A glutamate in a loop of the target, a HIT family protein from Bacillaceae, lies against the β-strands of a 94-residue minibinder, ringed by arginines and small hydrophobic side chains. Every structure and outcome described here is a computational prediction, and none has been tested in the laboratory.

Target sequence: MYQETCPYCNIHADEEQNVVFENETCYFIQKESEQQILQGSGLIIPKQHKQNVFELSDQEWMDSRELLAAAKERLDTKYSPDGYSVGWNTGRAGGQSIFHAHLHVIPRFKDEPLAGRGIRYWIKQEANRRN

Starting binder: MMEEKIKKAEEIVEFLRKEAGVEMEAKIRPIGNRVAIRIEMSEEDMEKLVKVVREKIFPGEVPKAYPDYIIYGDGENIEVRFSKRPKVVVIIIR

That glutamate is the target's Glu15. It forms salt bridges with binder Arg29 and Arg38, and rests against binder Ile31, Ala36, Val90 and Ile92. Nearby, a target helix presents His12 to binder Tyr66, Tyr69, Ile71 and Arg81, and Ala13 to binder Pro86, Val88 and Val90. All mutations are in the binder, and each candidate is made from and compared with the running best, initially the starting design.

The first candidate has lysine in place of Ile31, histidine in place of Arg34 and threonine in place of Pro86. Computed binding goes down sharply. Ile31 ordinarily lies against target Glu15, Glu16 and Glu32, Arg34 hydrogen-bonds to the target's Asn18 and Glu15 backbone, and Pro86 touches target Asn10 and Ala13. Histidine may be too short to replace arginine, but the candidate has no reliable placement and the mutations cannot be judged separately.

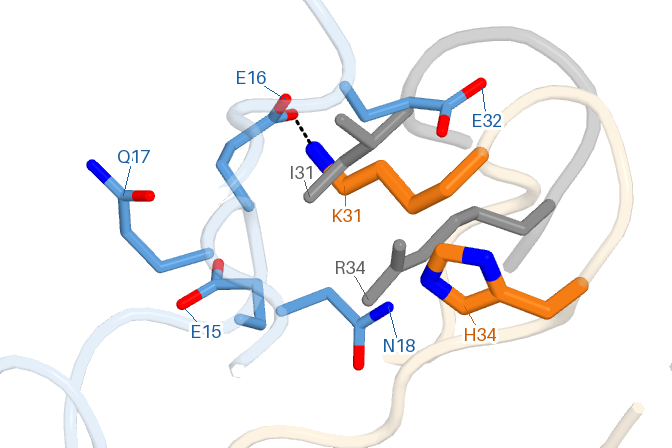
Histidine in place of Arg34 and lysine in place of Ile31 near target Glu15, Asn18 and Glu32, with old side chains gray, new ones orange and target residues blue. Dashes in these pictures mark polar contacts in a single prediction; some don't hold up in repeat predictions, and the text doesn't count them.

With leucine in place of Ile31, leucine in place of Arg81 and lysine in place of Arg85, the binder is much less likely to bind, by the model. In the running best, Arg85 touches target Tyr2, while Arg81 reaches from the fifth strand to hydrogen-bond with the target backbone at His12, Asp14 and Gln17. A leucine side chain cannot make such bonds, a plausible cause, although no dependable complex emerges to confirm it.

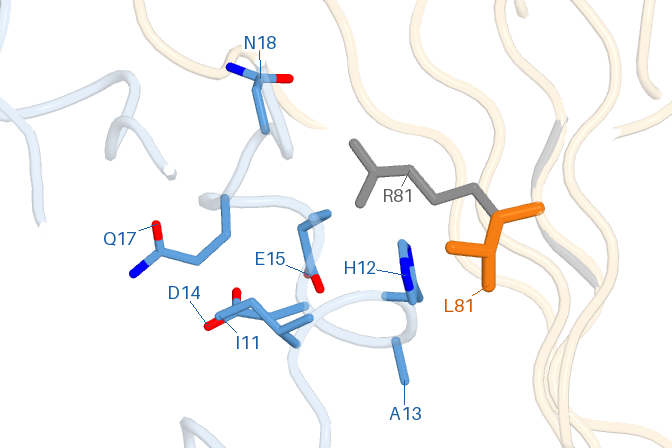
Leucine in place of Arg81, overlaid on the earlier design's pose, beside target His12, Asp14 and Gln17.

Glutamine in place of Arg34, leucine in place of Tyr66 and isoleucine in place of Tyr69 leave predicted binding essentially unchanged. Gln34 touches target Glu32 but lacks the arginine's hydrogen bonds, Leu66 lets go of target His12 and Glu22, and Ile69 still meets His12. New interactions may compensate, including a salt bridge from binder Lys64 to target Glu22 and a hydrogen bond from the binder's Asn33 backbone to target Glu32. The mutations are not kept.

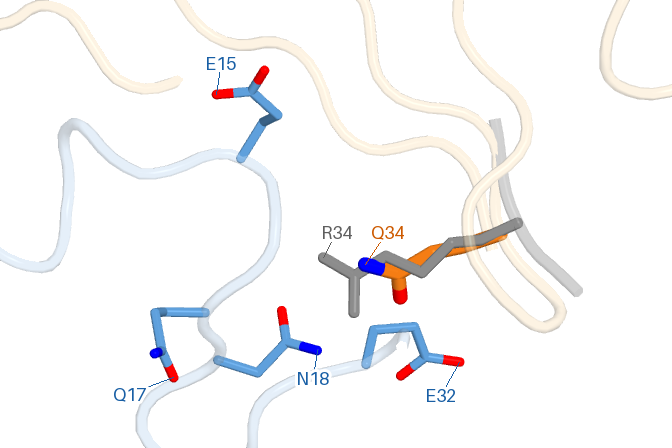
Glutamine in place of Arg34, with target Glu15, Asn18 and Glu32.

Histidine in place of Arg81, on its own, greatly reduces predicted binding. The histidine keeps the hydrogen bond to the target's His12 backbone but loses those to Asp14 and Gln17, and new bonds from binder Ser83 and Arg85 to target Asn10 do not make up the difference. Arginine's length and forked guanidinium group probably let it span backbone carbonyls that a compact ring cannot.

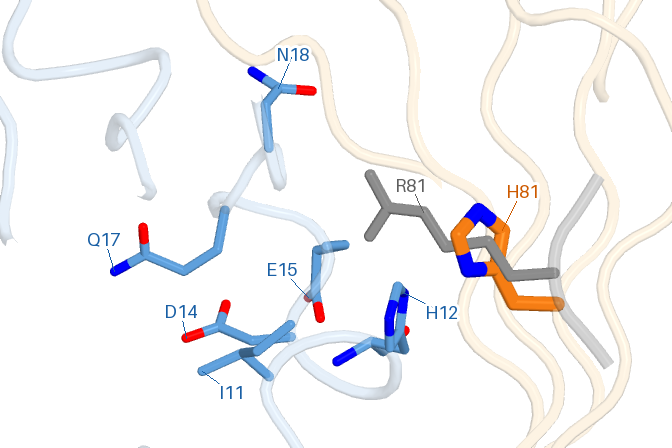
Histidine in place of Arg81, with target His12, Asp14 and Gln17.

The next candidate combines leucine in place of Gly32, methionine in place of Arg38 and arginine in place of Ile92, and computed binding goes down steeply. Gly32, in a loop, only grazes the target, whereas Arg38 pairs with target Glu15 and bonds to the Ala13 backbone, and Ile92 flanks the same glutamate. The model cannot place this binder with confidence. Lost charge at position 38 or crowding at 92 could be responsible.

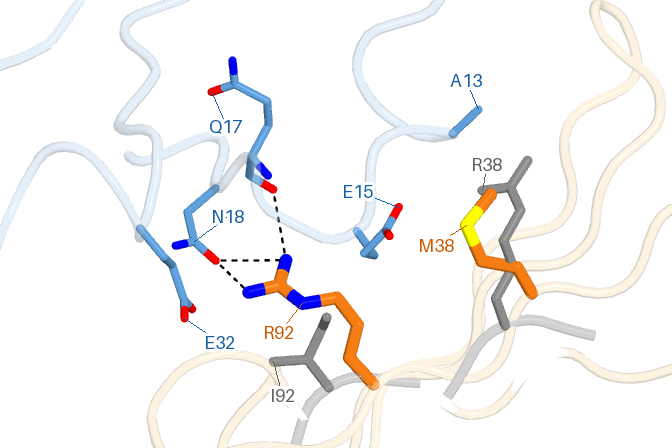
Arginine in place of Ile92 and methionine in place of Arg38, around target Ala13 and Glu15.

Leucine in place of Arg34, serine in place of Tyr69 and glutamate in place of Arg81 make binding far less likely, by the model. No trustworthy arrangement is found. The mutations remove arginines that bond to the target backbone and a ring that covers target His12. They also bring negative charge toward an acidic surface, so several penalties may add together.

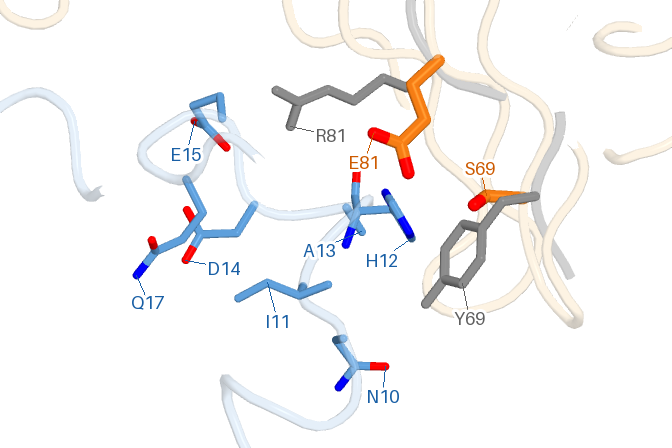
Glutamate in place of Arg81 and serine in place of Tyr69, superimposed on the earlier design's pose, near target His12, Asp14 and Gln17.

With isoleucine in place of Arg85, predicted binding is reduced. This loop position leans on target Tyr2 both before and after, so the contacts do not explain the decline.

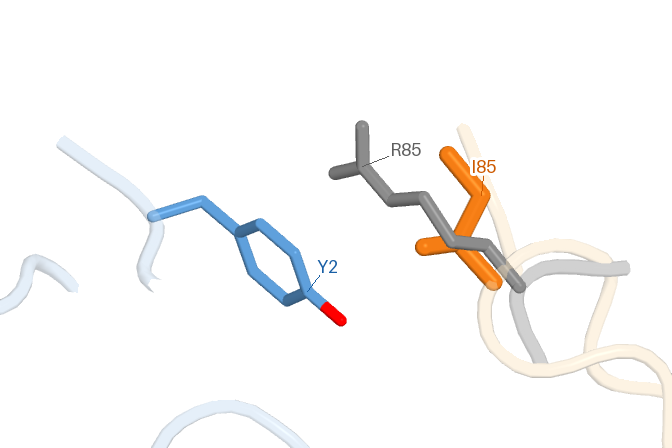
Isoleucine in place of Arg85, next to target Tyr2.

Given phenylalanine in place of Arg85, computed binding also goes down. The ring lies against target Tyr2, and the residue's backbone adds a hydrogen bond to it. An aromatic partner for a tyrosine looks reasonable, and nothing in these contacts accounts for the loss.

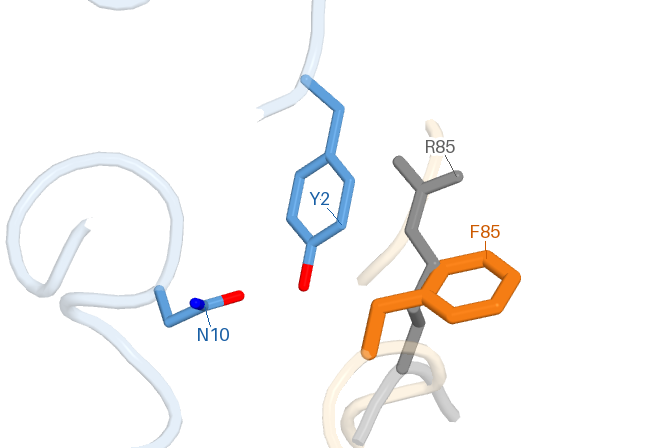
Phenylalanine in place of Arg85, with target Tyr2 and Asn10.

Histidine in place of Asp68, phenylalanine in place of Tyr69 and lysine in place of Pro86 greatly improve predicted binding. Where Asp68 has no lasting contact, His68 meets target Tyr2. Phe69, on the fourth strand, keeps target His12 and adds Asn10. Lys86 preserves the proline's contacts with target Asn10 and Ala13 and hydrogen-bonds to the Glu4 backbone.

The interface thus spreads along the target's N-terminal segment, and binder Tyr66 picks up target Tyr27, although binder Arg81 gives up its bond to the target's His12 backbone. Removing an acid and adding a base should also suit this acidic site. No single mutation can be credited, and all three pass into the new running best.

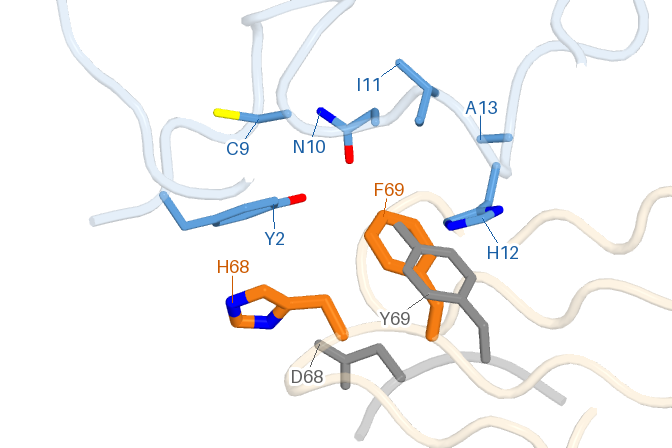
Phenylalanine in place of Tyr69 and histidine in place of Asp68, with target Tyr2, Asn10 and His12.

With alanine in place of Ser83, computed binding goes up. The serine, on the fifth strand, merely brushes target His12 and Ala13, whereas alanine settles against Ala13. A methyl group is probably a better neighbour for another methyl than is a hydroxyl, which is costly to shield from water. Ala83 joins the running best.

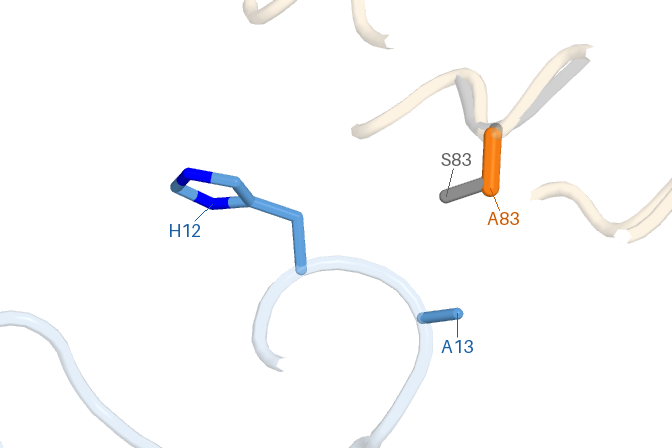
Alanine in place of Ser83, beside target His12 and Ala13.

A candidate with isoleucine in place of Arg29, proline in place of Gly32 and tyrosine in place of Lys86 is much less likely to bind, by the model. Ile29, on the first strand, touches target Glu15 but forfeits the salt bridges to Glu15 and Glu16. Tyr86 stays on target Asn10 and Ala13 without the bond to Glu4, and Pro32 remains as peripheral as the glycine. The loss of positive charges and their polar contacts is the likeliest explanation.

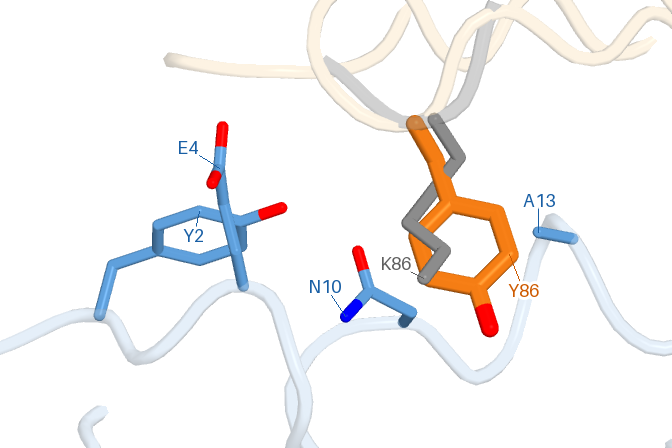
Tyrosine in place of Lys86, among target Glu4, Asn10 and Ala13.

Valine in place of Ile71 leaves computed binding about level. Both side chains reach target His12 from the fourth strand, suggesting that isoleucine's extra carbon matters little. The running best retains Ile71.

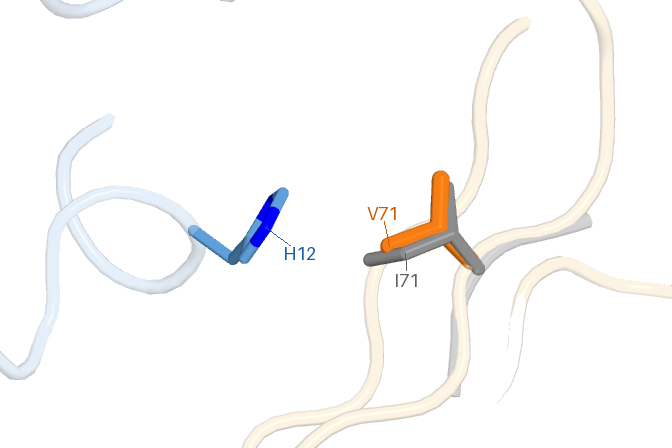
Valine in place of Ile71, next to target His12.

With lysine in place of Arg34, arginine in place of Lys64 and lysine in place of Arg81, predicted binding is reduced. Lys34 holds target Asn18 but loses the Glu15 backbone bond and the salt bridge that Arg34 now makes with target Glu32. Lys81 bonds to target His12 instead of the Asp14 and Gln17 backbone, and position 64 loses its marginal touch on target Glu22. Binder Tyr66, Val88 and Ile92 also shed nonpolar contacts. Since charge is conserved throughout, side-chain shape and hydrogen-bond geometry appear to matter too.

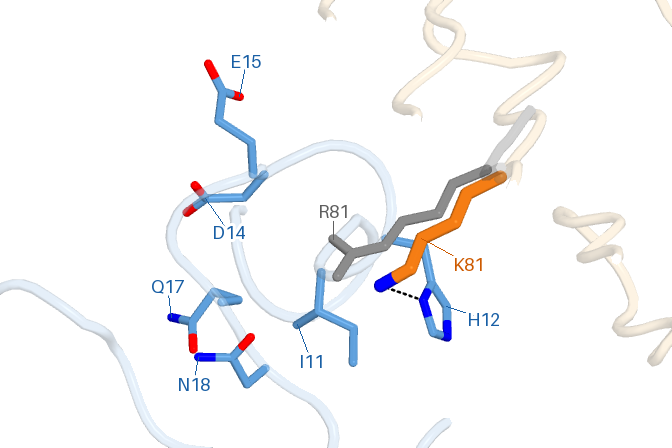
Lysine in place of Arg81, with target His12, Asp14 and Gln17.

Glutamine in place of Arg34, this time alone, sends computed binding down sharply. The hydrogen bonds to the target's Asn18 and Glu15 backbone survive, but the salt bridge to Glu32 becomes a simple contact, and binder Tyr66 slips off target Tyr27. The same mutation appears in an earlier, neutral candidate, where other mutations accompany it and the parent lacks this salt bridge. Its cost may therefore depend on whether there is an ion pair to lose.

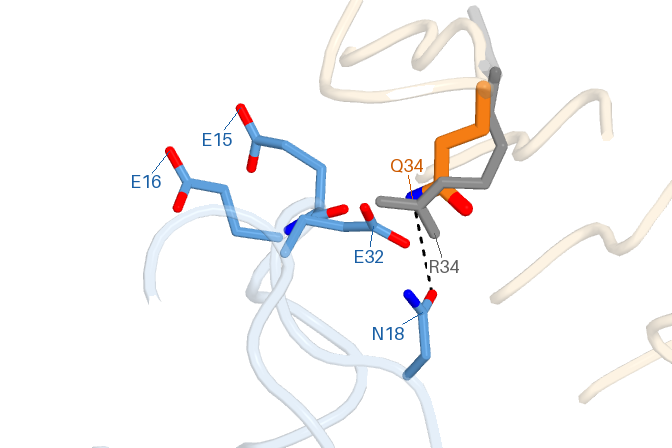
Glutamine in place of Arg34, near target Glu15, Glu16, Asn18 and Glu32.

With valine in place of Arg85, predicted binding is practically unchanged. In the running best, Arg85 touches target Tyr2 and forms a salt bridge with Glu4, and valine lies against both without the charge. The contacts do not show why valine is tolerated here when isoleucine and phenylalanine cost the starting design. Arg85 stays.

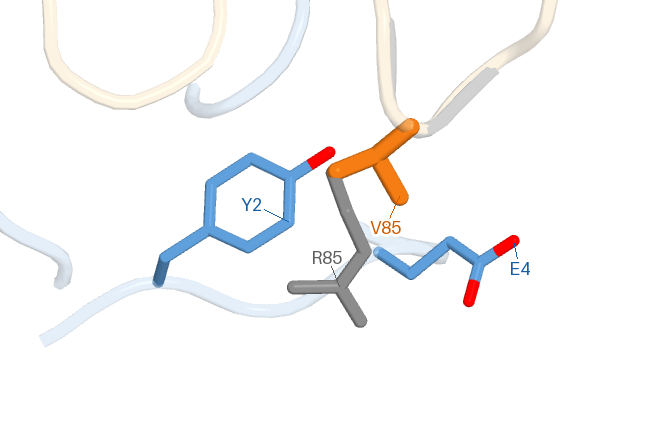
Valine in place of Arg85, with target Tyr2 and Glu4.

Arginine in place of Lys64, isoleucine in place of His68 and threonine in place of Arg81 give a candidate far less likely to bind, by the model. Its position on the target is uncertain. Threonine is presumably too short to reach the target backbone at Asp14 and Gln17, in keeping with the other replacements of Arg81, though taking the His68 ring from target Tyr2 may contribute.

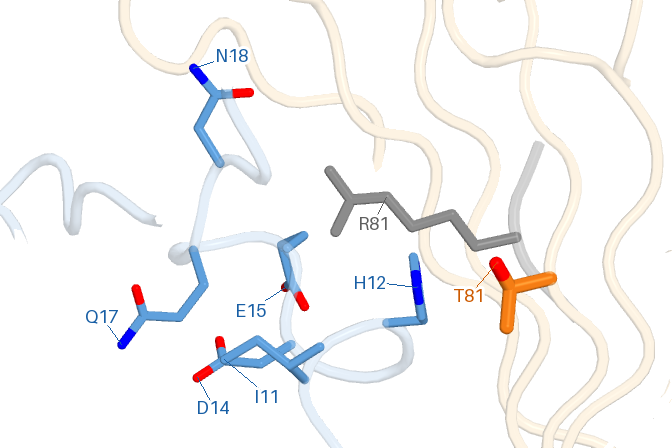
Threonine in place of Arg81, near target His12, Asp14 and Gln17.

When the binder carries leucine in place of Tyr66, arginine in place of His68 and alanine in place of Ile92, predicted binding is greatly reduced. From the third strand, Tyr66 covers target His12 and Tyr27 and hydrogen-bonds to Glu22, while leucine scarcely reaches His12. Ala92 falls short of target Glu15, and Arg68 still meets target Tyr2. Contacts with target Ala13 and Asn18 also lapse elsewhere. Leu66 occurs in an earlier, neutral candidate, so the damage may reflect the combined losses.

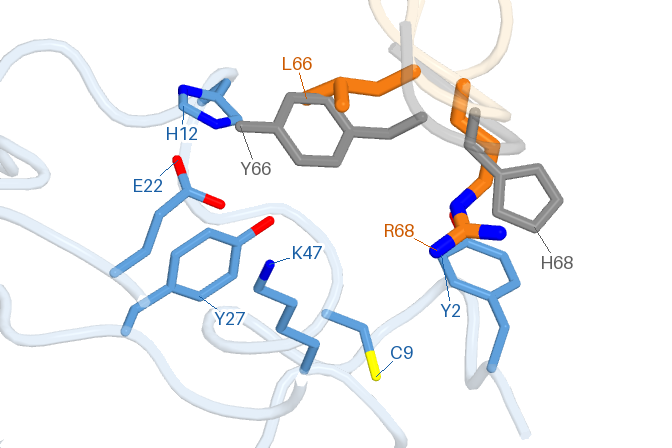
Leucine in place of Tyr66 and arginine in place of His68, with target Tyr2, His12, Glu22 and Tyr27.

With leucine in place of Val88, computed binding goes down. Leucine still meets target Ala13 from the sixth strand, and binder Arg81 regains its bond to the target's His12 backbone, but binder Ala83 and Lys86 both lose touch with Ala13. The larger side chain seems to prop its neighbours away from this small residue.

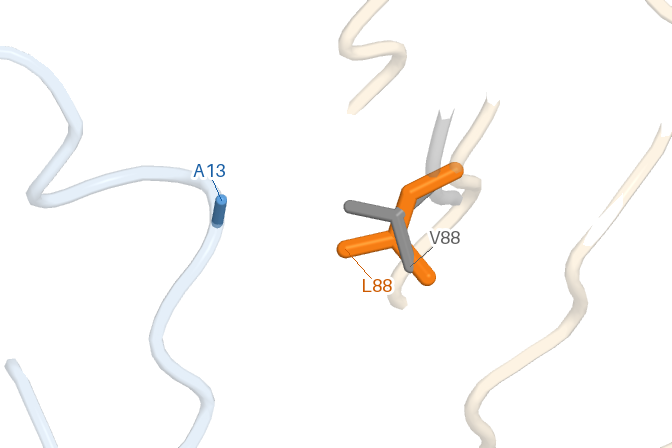
Leucine in place of Val88, beside target Ala13.

The best design overall has histidine in place of Asp68, phenylalanine in place of Tyr69, alanine in place of Ser83 and lysine in place of Pro86. Its predicted binding is greatly improved over the start, and its interface is modelled with confidence.

Final binder: MMEEKIKKAEEIVEFLRKEAGVEMEAKIRPIGNRVAIRIEMSEEDMEKLVKVVREKIFPGEVPKAYPHFIIYGDGENIEVRFAKRKKVVVIIIR

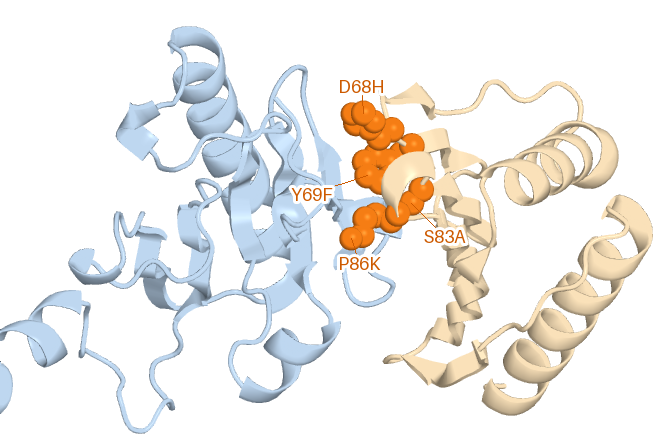
The whole final complex, with the target pale blue, the binder pale orange and the side chains that differ from the start as orange spheres.

Against this target, the predictions favor a positively charged strand surface with closely fitted nonpolar groups. The clearest preferences are for arginine at binder position 81, bonding to the target backbone at Asp14 and Gln17, and, in the final setting, arginine at 34, pairing with target Glu32. Binder Arg29, Arg38 and Ile92 around target Glu15 also appear worth keeping, although they are tested only in combinations. Target Ala13 is best met by small hydrophobic side chains, alanine at binder position 83 and valine at 88. Target His12 is covered by the binder's aromatic Tyr66 and Phe69, with either isoleucine or valine at 71. Binder His68, Phe69 and Lys86 are favored as a group that extends the interface over target Tyr2, Glu4 and Asn10.

The predictions disfavor shortening or neutralizing the central arginines, and even lysine looks like an imperfect substitute. They also argue against added bulk at binder position 88, against isoleucine or phenylalanine at 85 in the starting setting, and, more tentatively, against acidic side chains facing this glutamate-rich site.